Researcher: This site on 5-hydroxyisourate hydrolase mixes histidines, arginines and exposed backbone with leucine, proline and tyrosine. A binder has to cover the nonpolar surface while satisfying the polar groups that it shields from water.

The target sequence is: MSHVTTHVLDSVHGRPAAGLSVRLLHGDVEVATGVTDADGRVSSLGPDQLHEGTYQLVFATGAWFADRGIATFYPEVRIAFGVDGDPHYHVPLLLSPFGYSTYRGS

The starting nanobody is: EVQLVESGGGLVQPGRSLTLSCAASGSTFSNYMDGWYRQAPGKQRELVAAIVDDITIYADSVKGRFTISRDNAKNSIYLQMNSLRPEDTALYYCAREDLSRGGEIYWGQGTQVTVSS

In silico complex, binder last:
């Protein structure tokens, strides 16, 4: 299991967002890429252990909606997060054409 | 270890209501996205409803008919199913996604709902 995972749900239709491209960045450097599977997950997104620092997940939401003929406000969604010693970082995305949410457990 | 036990399934006539319950146990973390999924014969398992904090999500096919809720004190998740239709016939699973530990999903064994006249 990679140190970072994600799960993308289409919150308007109540289903996984399959086939959505995701990039993991450290600063300006692309560390990994992945595509959500049929369950809306990317379980292999970079190494099992990341160096500490600030990372971003970049979700190709514009392309995903365009392939489905849906207009969206978001050409992409970027979620920055810090890596600082936790064993895992799960960064989910609840996605709609004009709104999104992400959350982290404590 | 998280354990999930569903109950409340059965045979009902179209237009009737049914409440599914899911009792959760064994977890030490309290931040979850909980959901109900269903799988009809010959089809892939699909999300029916999910709940995280104050956010609820419903599949198009059940919006306005089904309601998900959660009772944190009882560590239980519910699905109120109104105006049931034959196409709602499926094995219904409770699922819990651990938001603190890499998004691990725990599944119940399922409860059968059959809607038939």
């Amino acid at each position: 299991m990679s140190h970072v995972t994600t799960h993308v749900l289409d919150s308007v239709h109540g289903r996984p967002a399959a086939g959505l491209s995701v990039r993991l960045l450290h600063g300006d450097v692309e560390v990994a890429t992945g595509v959500t599977d049929a369950d809306g997950r990317v379980s292999s997104l970079g190494p099992d252990q990341l160096h500490e620092g600030t990372y971003q997940l970049v979700f190709a939401t514009g392309a995903w909606f365009a392939d489905r003929g849906i207009a969206t406000f978001y050409p992409e969604v970027r979620i920055a997060f810090g890596v600082d010693g936790d064993p895992h970082y799960h960064v989910p995305l609840l996605l709609s054409p004009f709104g999104y949410s992400t959350y982290r457990g404590s | 270890e998280v354990q999930l036990v569903e109950s409340g399934g059965g045979l009902v006539q179209p237009g009737r209501s049914l409440t599914l319950s899911c009792a959760a146990s064994g977890s030490t973390f309290s931040n979850y996205m909980d959901g109900w999924y269903r799988q009809a014969p010959g089809k892939q398992r699909e999300l029916v409803a999910a709940i995280v904090d104050d956010i609820t999500i419903y599949a198009d096919s059940v919006k306005g008919r089904f309601t998900i809720s959660r009772d944190n004190a009882k560590n239980s998740i519910y699905l109120q199913m109104n105006s049931l239709r034959p196409e709602d016939t499926a094995l219904y699973y409770c699922a819990r996604e651990d938001l603190s530990r890499g998004g691990e999903i725990y599944w119940g064994q399922g409860t059968q709902v059959t809607v038939s006249s």

How do they meet?

Modeller: Every structure and outcome here is computed, and none comes from an experiment. Numbering is sequential along each chain, not an antibody scheme. The nanobody's CDR1 lies by target L9, R104 and G105. CDR2 and nearby framework meet the target's S11 to G14 loop, L94 and Y103, while CDR3 reaches target H7, R41, H90 and Y103. Each step makes a mutation in the incumbent, the best design so far.

Researcher: What does D to R at position 53, in CDR2, do?

Modeller: It ranks about level with the start, which stays the incumbent. The aspartate has no steady target contact, and arginine adds a hydrogen bond to the backbone of target R104. However, binder Y58 loses its backbone bond with target G14, so the effects may cancel.

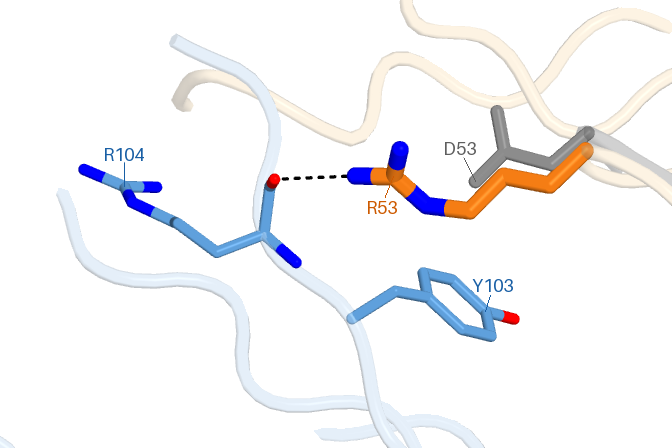
D to R at position 53, with the old side chain in gray, the new one in orange, and target Y103 and R104 in blue. Throughout, dashed lines are the polar contacts of just the one model drawn; the description keeps to bonds found in a majority of the models.

Researcher: And V to S at position 52, next door?

Modeller: That is a large predicted loss, so valine stays. It rests against target Y103, whereas the serine variant has no reliable pose. A small hydroxyl side chain probably substitutes poorly for nonpolar bulk beside the ring.

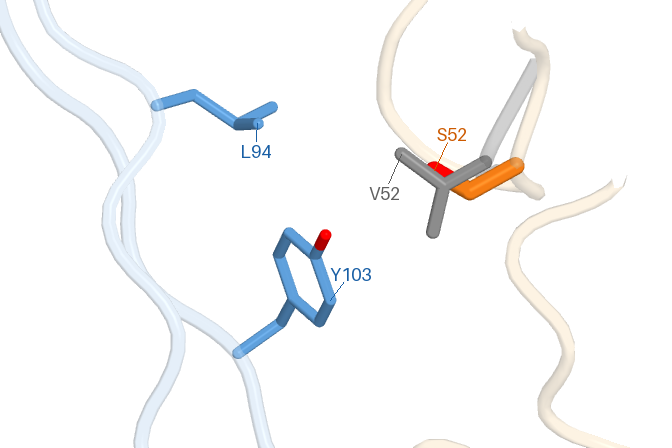
V to S at position 52, with the variant laid onto the earlier design's pose beside target L94 and Y103.

Researcher: What about N to F at position 31, in CDR1?

Modeller: The ranking is essentially unchanged, and the mutation is not kept. Asparagine hydrogen-bonds to the backbone of target R104 and touches G105. Phenylalanine trades these for packing against target Y103, while binder I55 loses contact with target L94. The exchange appears roughly even.

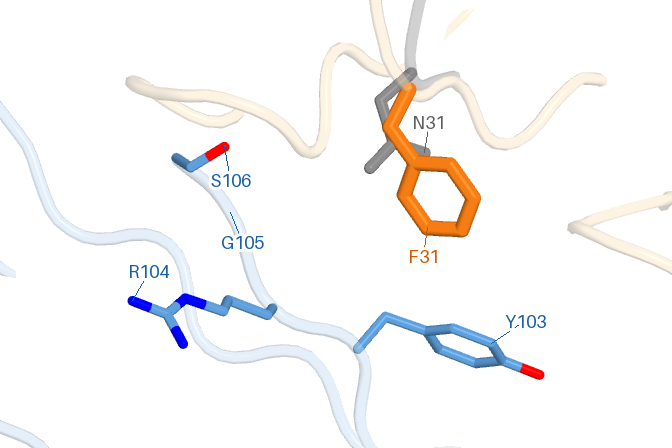
N to F at position 31, with target Y103, R104, G105 and S106.

Researcher: In CDR3, how does G to A at position 103 fare?

Modeller: It ranks lower, and glycine remains. Binder G103 only grazes target R41 and H90, yet adding a methyl group leaves no dependable pose. The loop may need glycine's small size or its unusual backbone freedom.

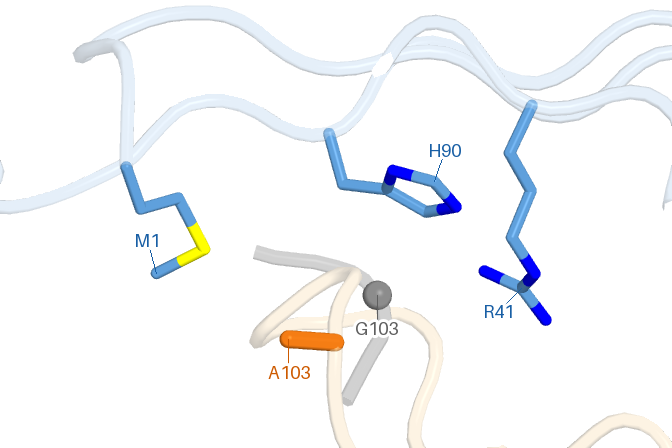
G to A at position 103, with target M1, R41 and H90.

Researcher: What happens with L to W at position 99, in the same loop?

Modeller: This is a predicted gain and becomes the incumbent. Leucine contacts target Y103, while tryptophan spreads across target H90, P92, L94 and Y103. Its broad indole plausibly suits this patch of rings and aliphatic carbon, outweighing the contact that binder V52 loses with target Y103.

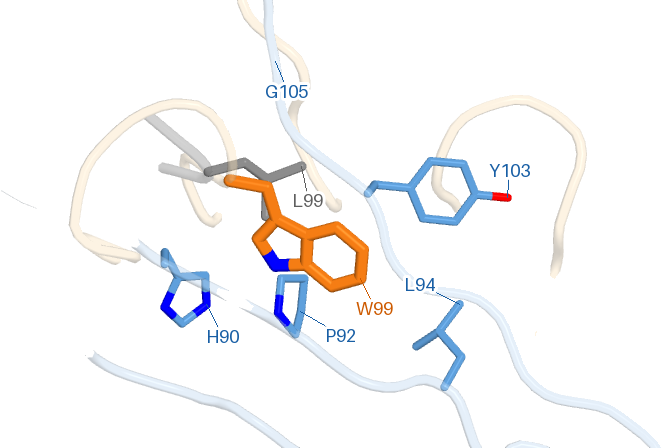
L to W at position 99, with target H90, P92, L94, Y103 and G105.

Researcher: And R to S at position 101, also in CDR3?

Modeller: It ranks higher and is carried forward with W99. Arginine only brushes target H90 and R104. With serine, this position forms a backbone-to-backbone hydrogen bond with target H90, and binder W99 gains another with target G105. Removing a long, positive side chain near a target arginine may let the main chain settle closer.

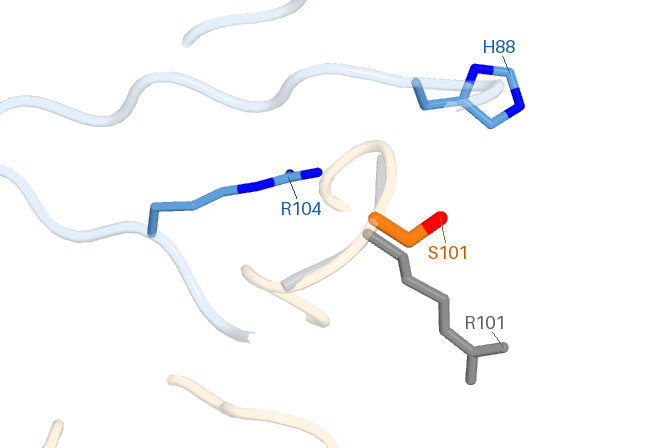
R to S at position 101, with target H88 and R104.

Researcher: What comes of G to W at position 103?

Modeller: The variant is expected to be a much weaker binder and is dropped. In the incumbent, the glycine backbone hydrogen-bonds to target R41. With tryptophan, the binder cannot be placed confidently, which, as with alanine, suggests little tolerance for a side chain.

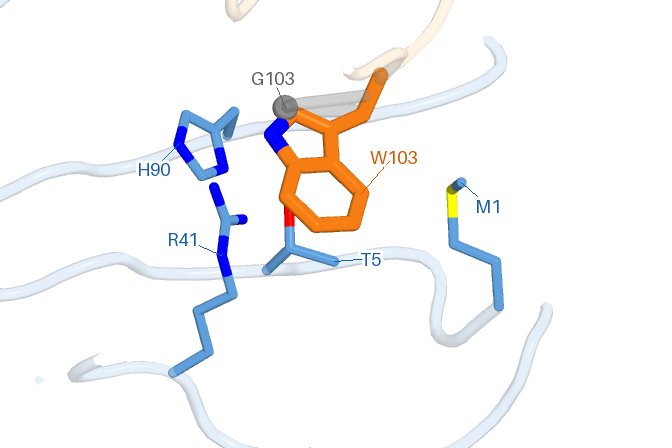
G to W at position 103, with the variant laid onto the earlier design's pose near target M1, T5, R41 and H90.

Researcher: How about its neighbour, G to T at position 102?

Modeller: There is no clear predicted change, so the incumbent stands. The backbone hydrogen bond from this position switches from target T5 to target H88. Finding another partner may be what lets the loop accommodate threonine here.

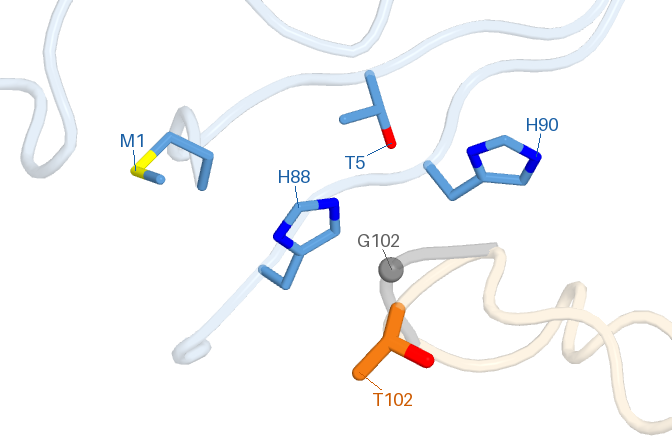
G to T at position 102, with target M1, T5, H88 and H90.

Researcher: What does S to W at position 101 give?

Modeller: A predicted loss, so serine stays. Tryptophan keeps the backbone bond with target H90 and adds packing against target D86 and R104, and binder V52 regains target Y103. But binder N31 loses target G105, and binder G102 loses its bond to target T5. Since both arginine and tryptophan rank below serine, bulk here probably disturbs how the loops sit.

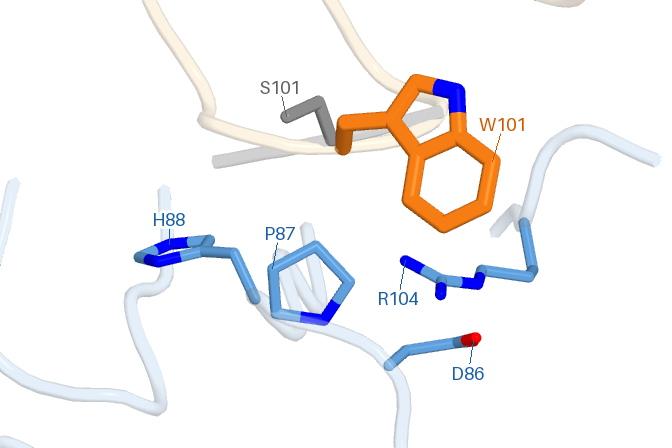
S to W at position 101, with target D86, P87, H88 and R104.

Researcher: How does N to F at position 31 fare on the present incumbent?

Modeller: It ranks higher and joins W99 and S101. Both asparagine and phenylalanine lie against target Y103 and G105 here, and binder G103 loses its backbone bond to target R41, so the contacts alone do not explain the gain. The ring may cover that surface better once CDR3 has changed. The same mutation is neutral in the starting design, so its value depends on context.

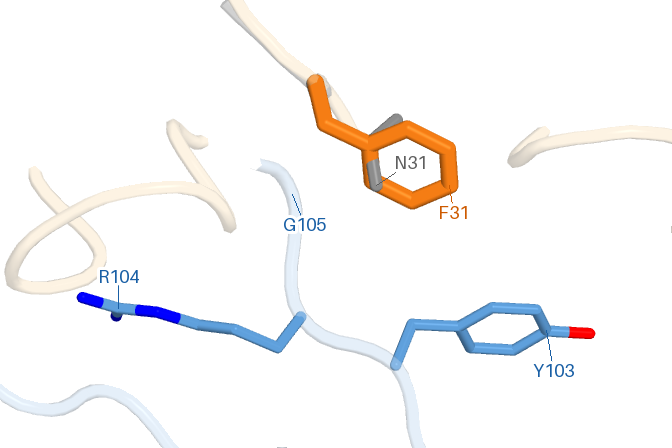
N to F at position 31, with target Y103, R104 and G105.

Researcher: What about G to Q at position 103?

Modeller: It ranks far lower and is set aside. Glycine's faint contact with target R41 and H90 gives way to packing against target H88, and the backbone of binder S100 bonds to target R104. Meanwhile, binder S101 loses its backbone bonds to target H90 and R104, and binder G102 loses its bond to target T5. The side chain seems to pull the loop out of register.

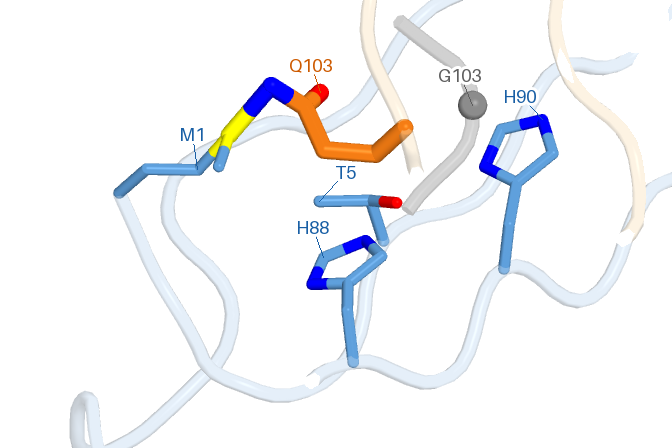
G to Q at position 103, with target M1, T5, H88 and H90.

Researcher: And W to L at position 99?

Modeller: This step is a large predicted loss, so tryptophan is retained. Leucine keeps target P92 and the backbone bond with target G105, but gives up H90, L94 and Y103. Binder L47 and V52 pick up target G14 and Y103 respectively, while binder I57 loses target G14 and binder S101 loses its bond to target R104. The reversal supports the idea that this patch needs the indole's breadth.

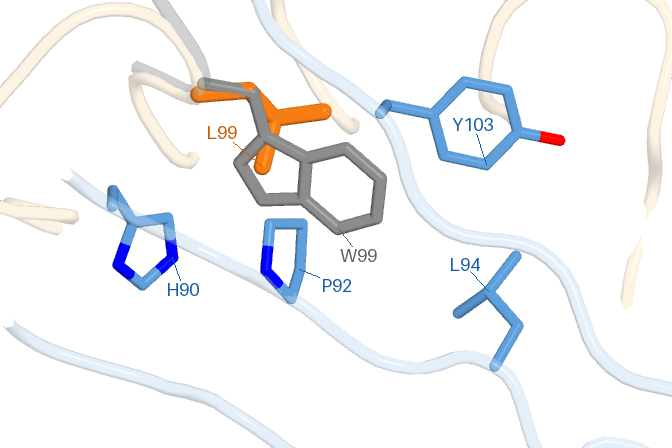
W to L at position 99, with target H90, P92, L94 and Y103.

Researcher: Back in CDR2, what does I to H at position 57 do?

Modeller: A much weaker binder is expected, and isoleucine stays. It nestles against target S11, G14 and L94, whereas the histidine variant has no trustworthy pose. A flat, polar ring probably fits poorly where a branched hydrocarbon bridges loop and strand.

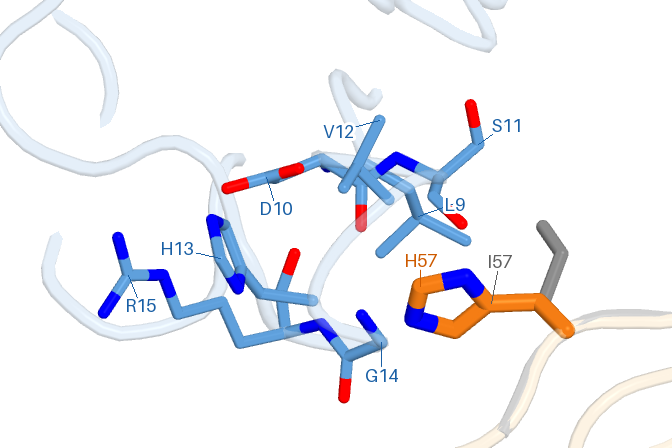
I to H at position 57, with the variant laid onto the earlier design's pose beside target L9 through R15.

Researcher: How about I to V at position 55, in that loop too?

Modeller: It ranks about the same, leaving the incumbent in place. Isoleucine sits against target L94 and Y103, which the shorter valine scarcely reaches. Close packing here appears dispensable when the replacement is still nonpolar.

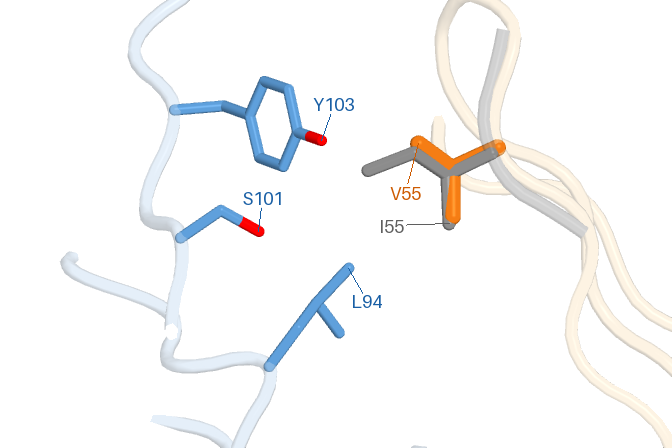
I to V at position 55, with target L94, S101 and Y103.

Researcher: What follows from G to T at position 103?

Modeller: The predicted loss is large, and glycine is kept. Instead of skimming target R41 and H90, threonine presses against target M1 and H88. As with glutamine, binder S100 gains a backbone bond to target R104, but binder S101 and G102 lose theirs to target H90, R104 and T5. The new packing apparently cannot repay that disruption.

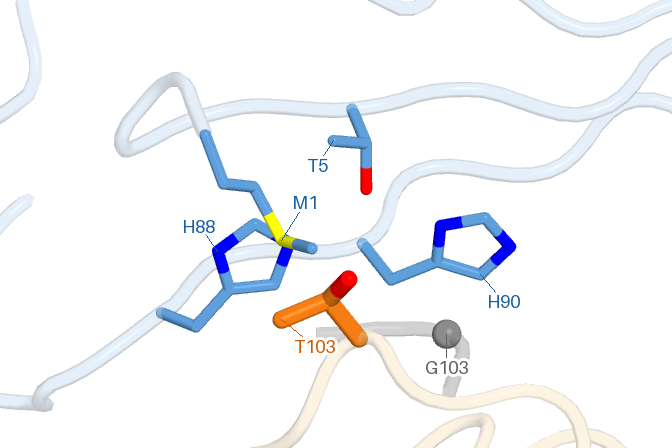
G to T at position 103, with target M1, T5, H88 and H90.

Researcher: And I to V at position 105, further along CDR3?

Modeller: The prediction is neutral, so isoleucine remains. It leans on target R41, while valine makes only glancing contact. That packing seems to contribute little.

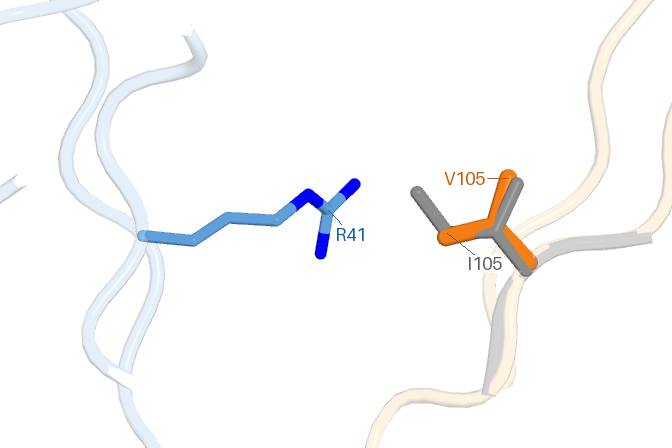
I to V at position 105, with target R41.

Researcher: What does E to S at position 97, in CDR3, do?

Modeller: It ranks far below the incumbent and is not adopted. Glutamate forms a salt bridge with target R41, hydrogen-bonds to target H7 and H90, and lies against H7. The serine variant has no reliable pose, probably because it lacks both the charge and the reach to satisfy this polar cluster.

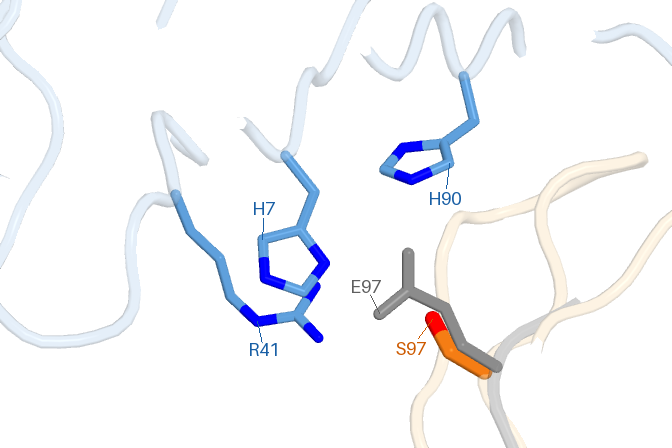
E to S at position 97, with the variant laid onto the earlier design's pose by target H7, R41 and H90.

Researcher: What about I to D at position 55?

Modeller: It is expected to be a far weaker binder, so the incumbent holds. Isoleucine's packing against target L94 and Y103 shrinks to a slight touch on Y103, although binder V52 regains that tyrosine. Valine also loosens this packing without penalty, so the likelier cause is placing a charge beside nonpolar surface.

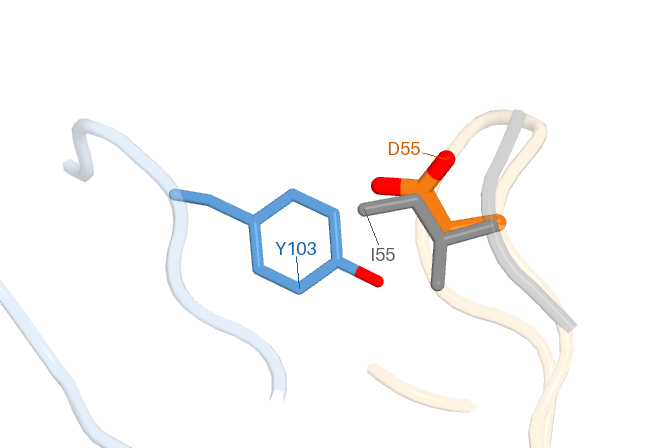
I to D at position 55, with the old binder laid onto the new pose beside target Y103.

Researcher: Which design is best overall?

Modeller: It combines N to F at position 31, L to W at position 99 and R to S at position 101. It ranks far higher than the start, and its interface is predicted with confidence.

Its sequence is: EVQLVESGGGLVQPGRSLTLSCAASGSTFSFYMDGWYRQAPGKQRELVAAIVDDITIYADSVKGRFTISRDNAKNSIYLQMNSLRPEDTALYYCAREDWSSGGEIYWGQGTQVTVSS

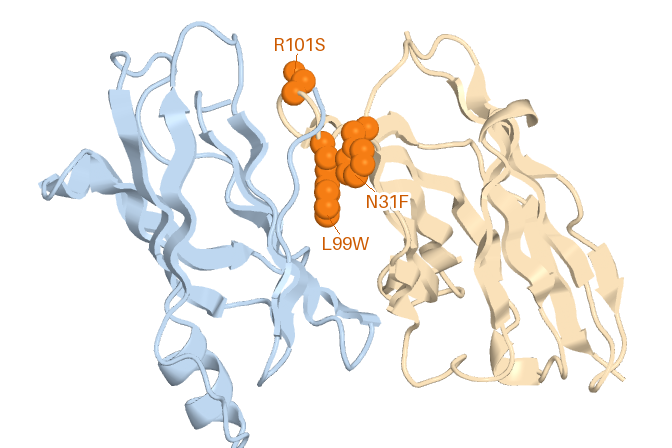
The whole final complex, with the target in pale blue, the binder in pale orange and side chains that differ from the start as orange spheres.

Researcher: What does this target want from a binder?

Modeller: The predictions favor a broad aromatic at binder position 99, covering target H90, P92, L94 and Y103, and glutamate at binder 97, facing target H7, R41 and H90. Further along CDR3, they favor a small serine at 101 and glycine at 103, which seem to let the backbone make its hydrogen bonds. With that loop in place, phenylalanine is preferred at binder 31.

In CDR2, they favor branched nonpolar side chains at 52, 55 and 57. Binder Y58, D60 and K63 hydrogen-bond to the target's V12 to G14 stretch, though no step tests them. Valine is tolerated at binder 55 and 105, as is threonine at 102.

The predictions argue against replacing binder G103, adding bulk at 101, shrinking 97 or 99, or putting polar residues at the nonpolar CDR2 positions. They also caution against new side-chain contacts that come at the expense of CDR3's backbone bonds.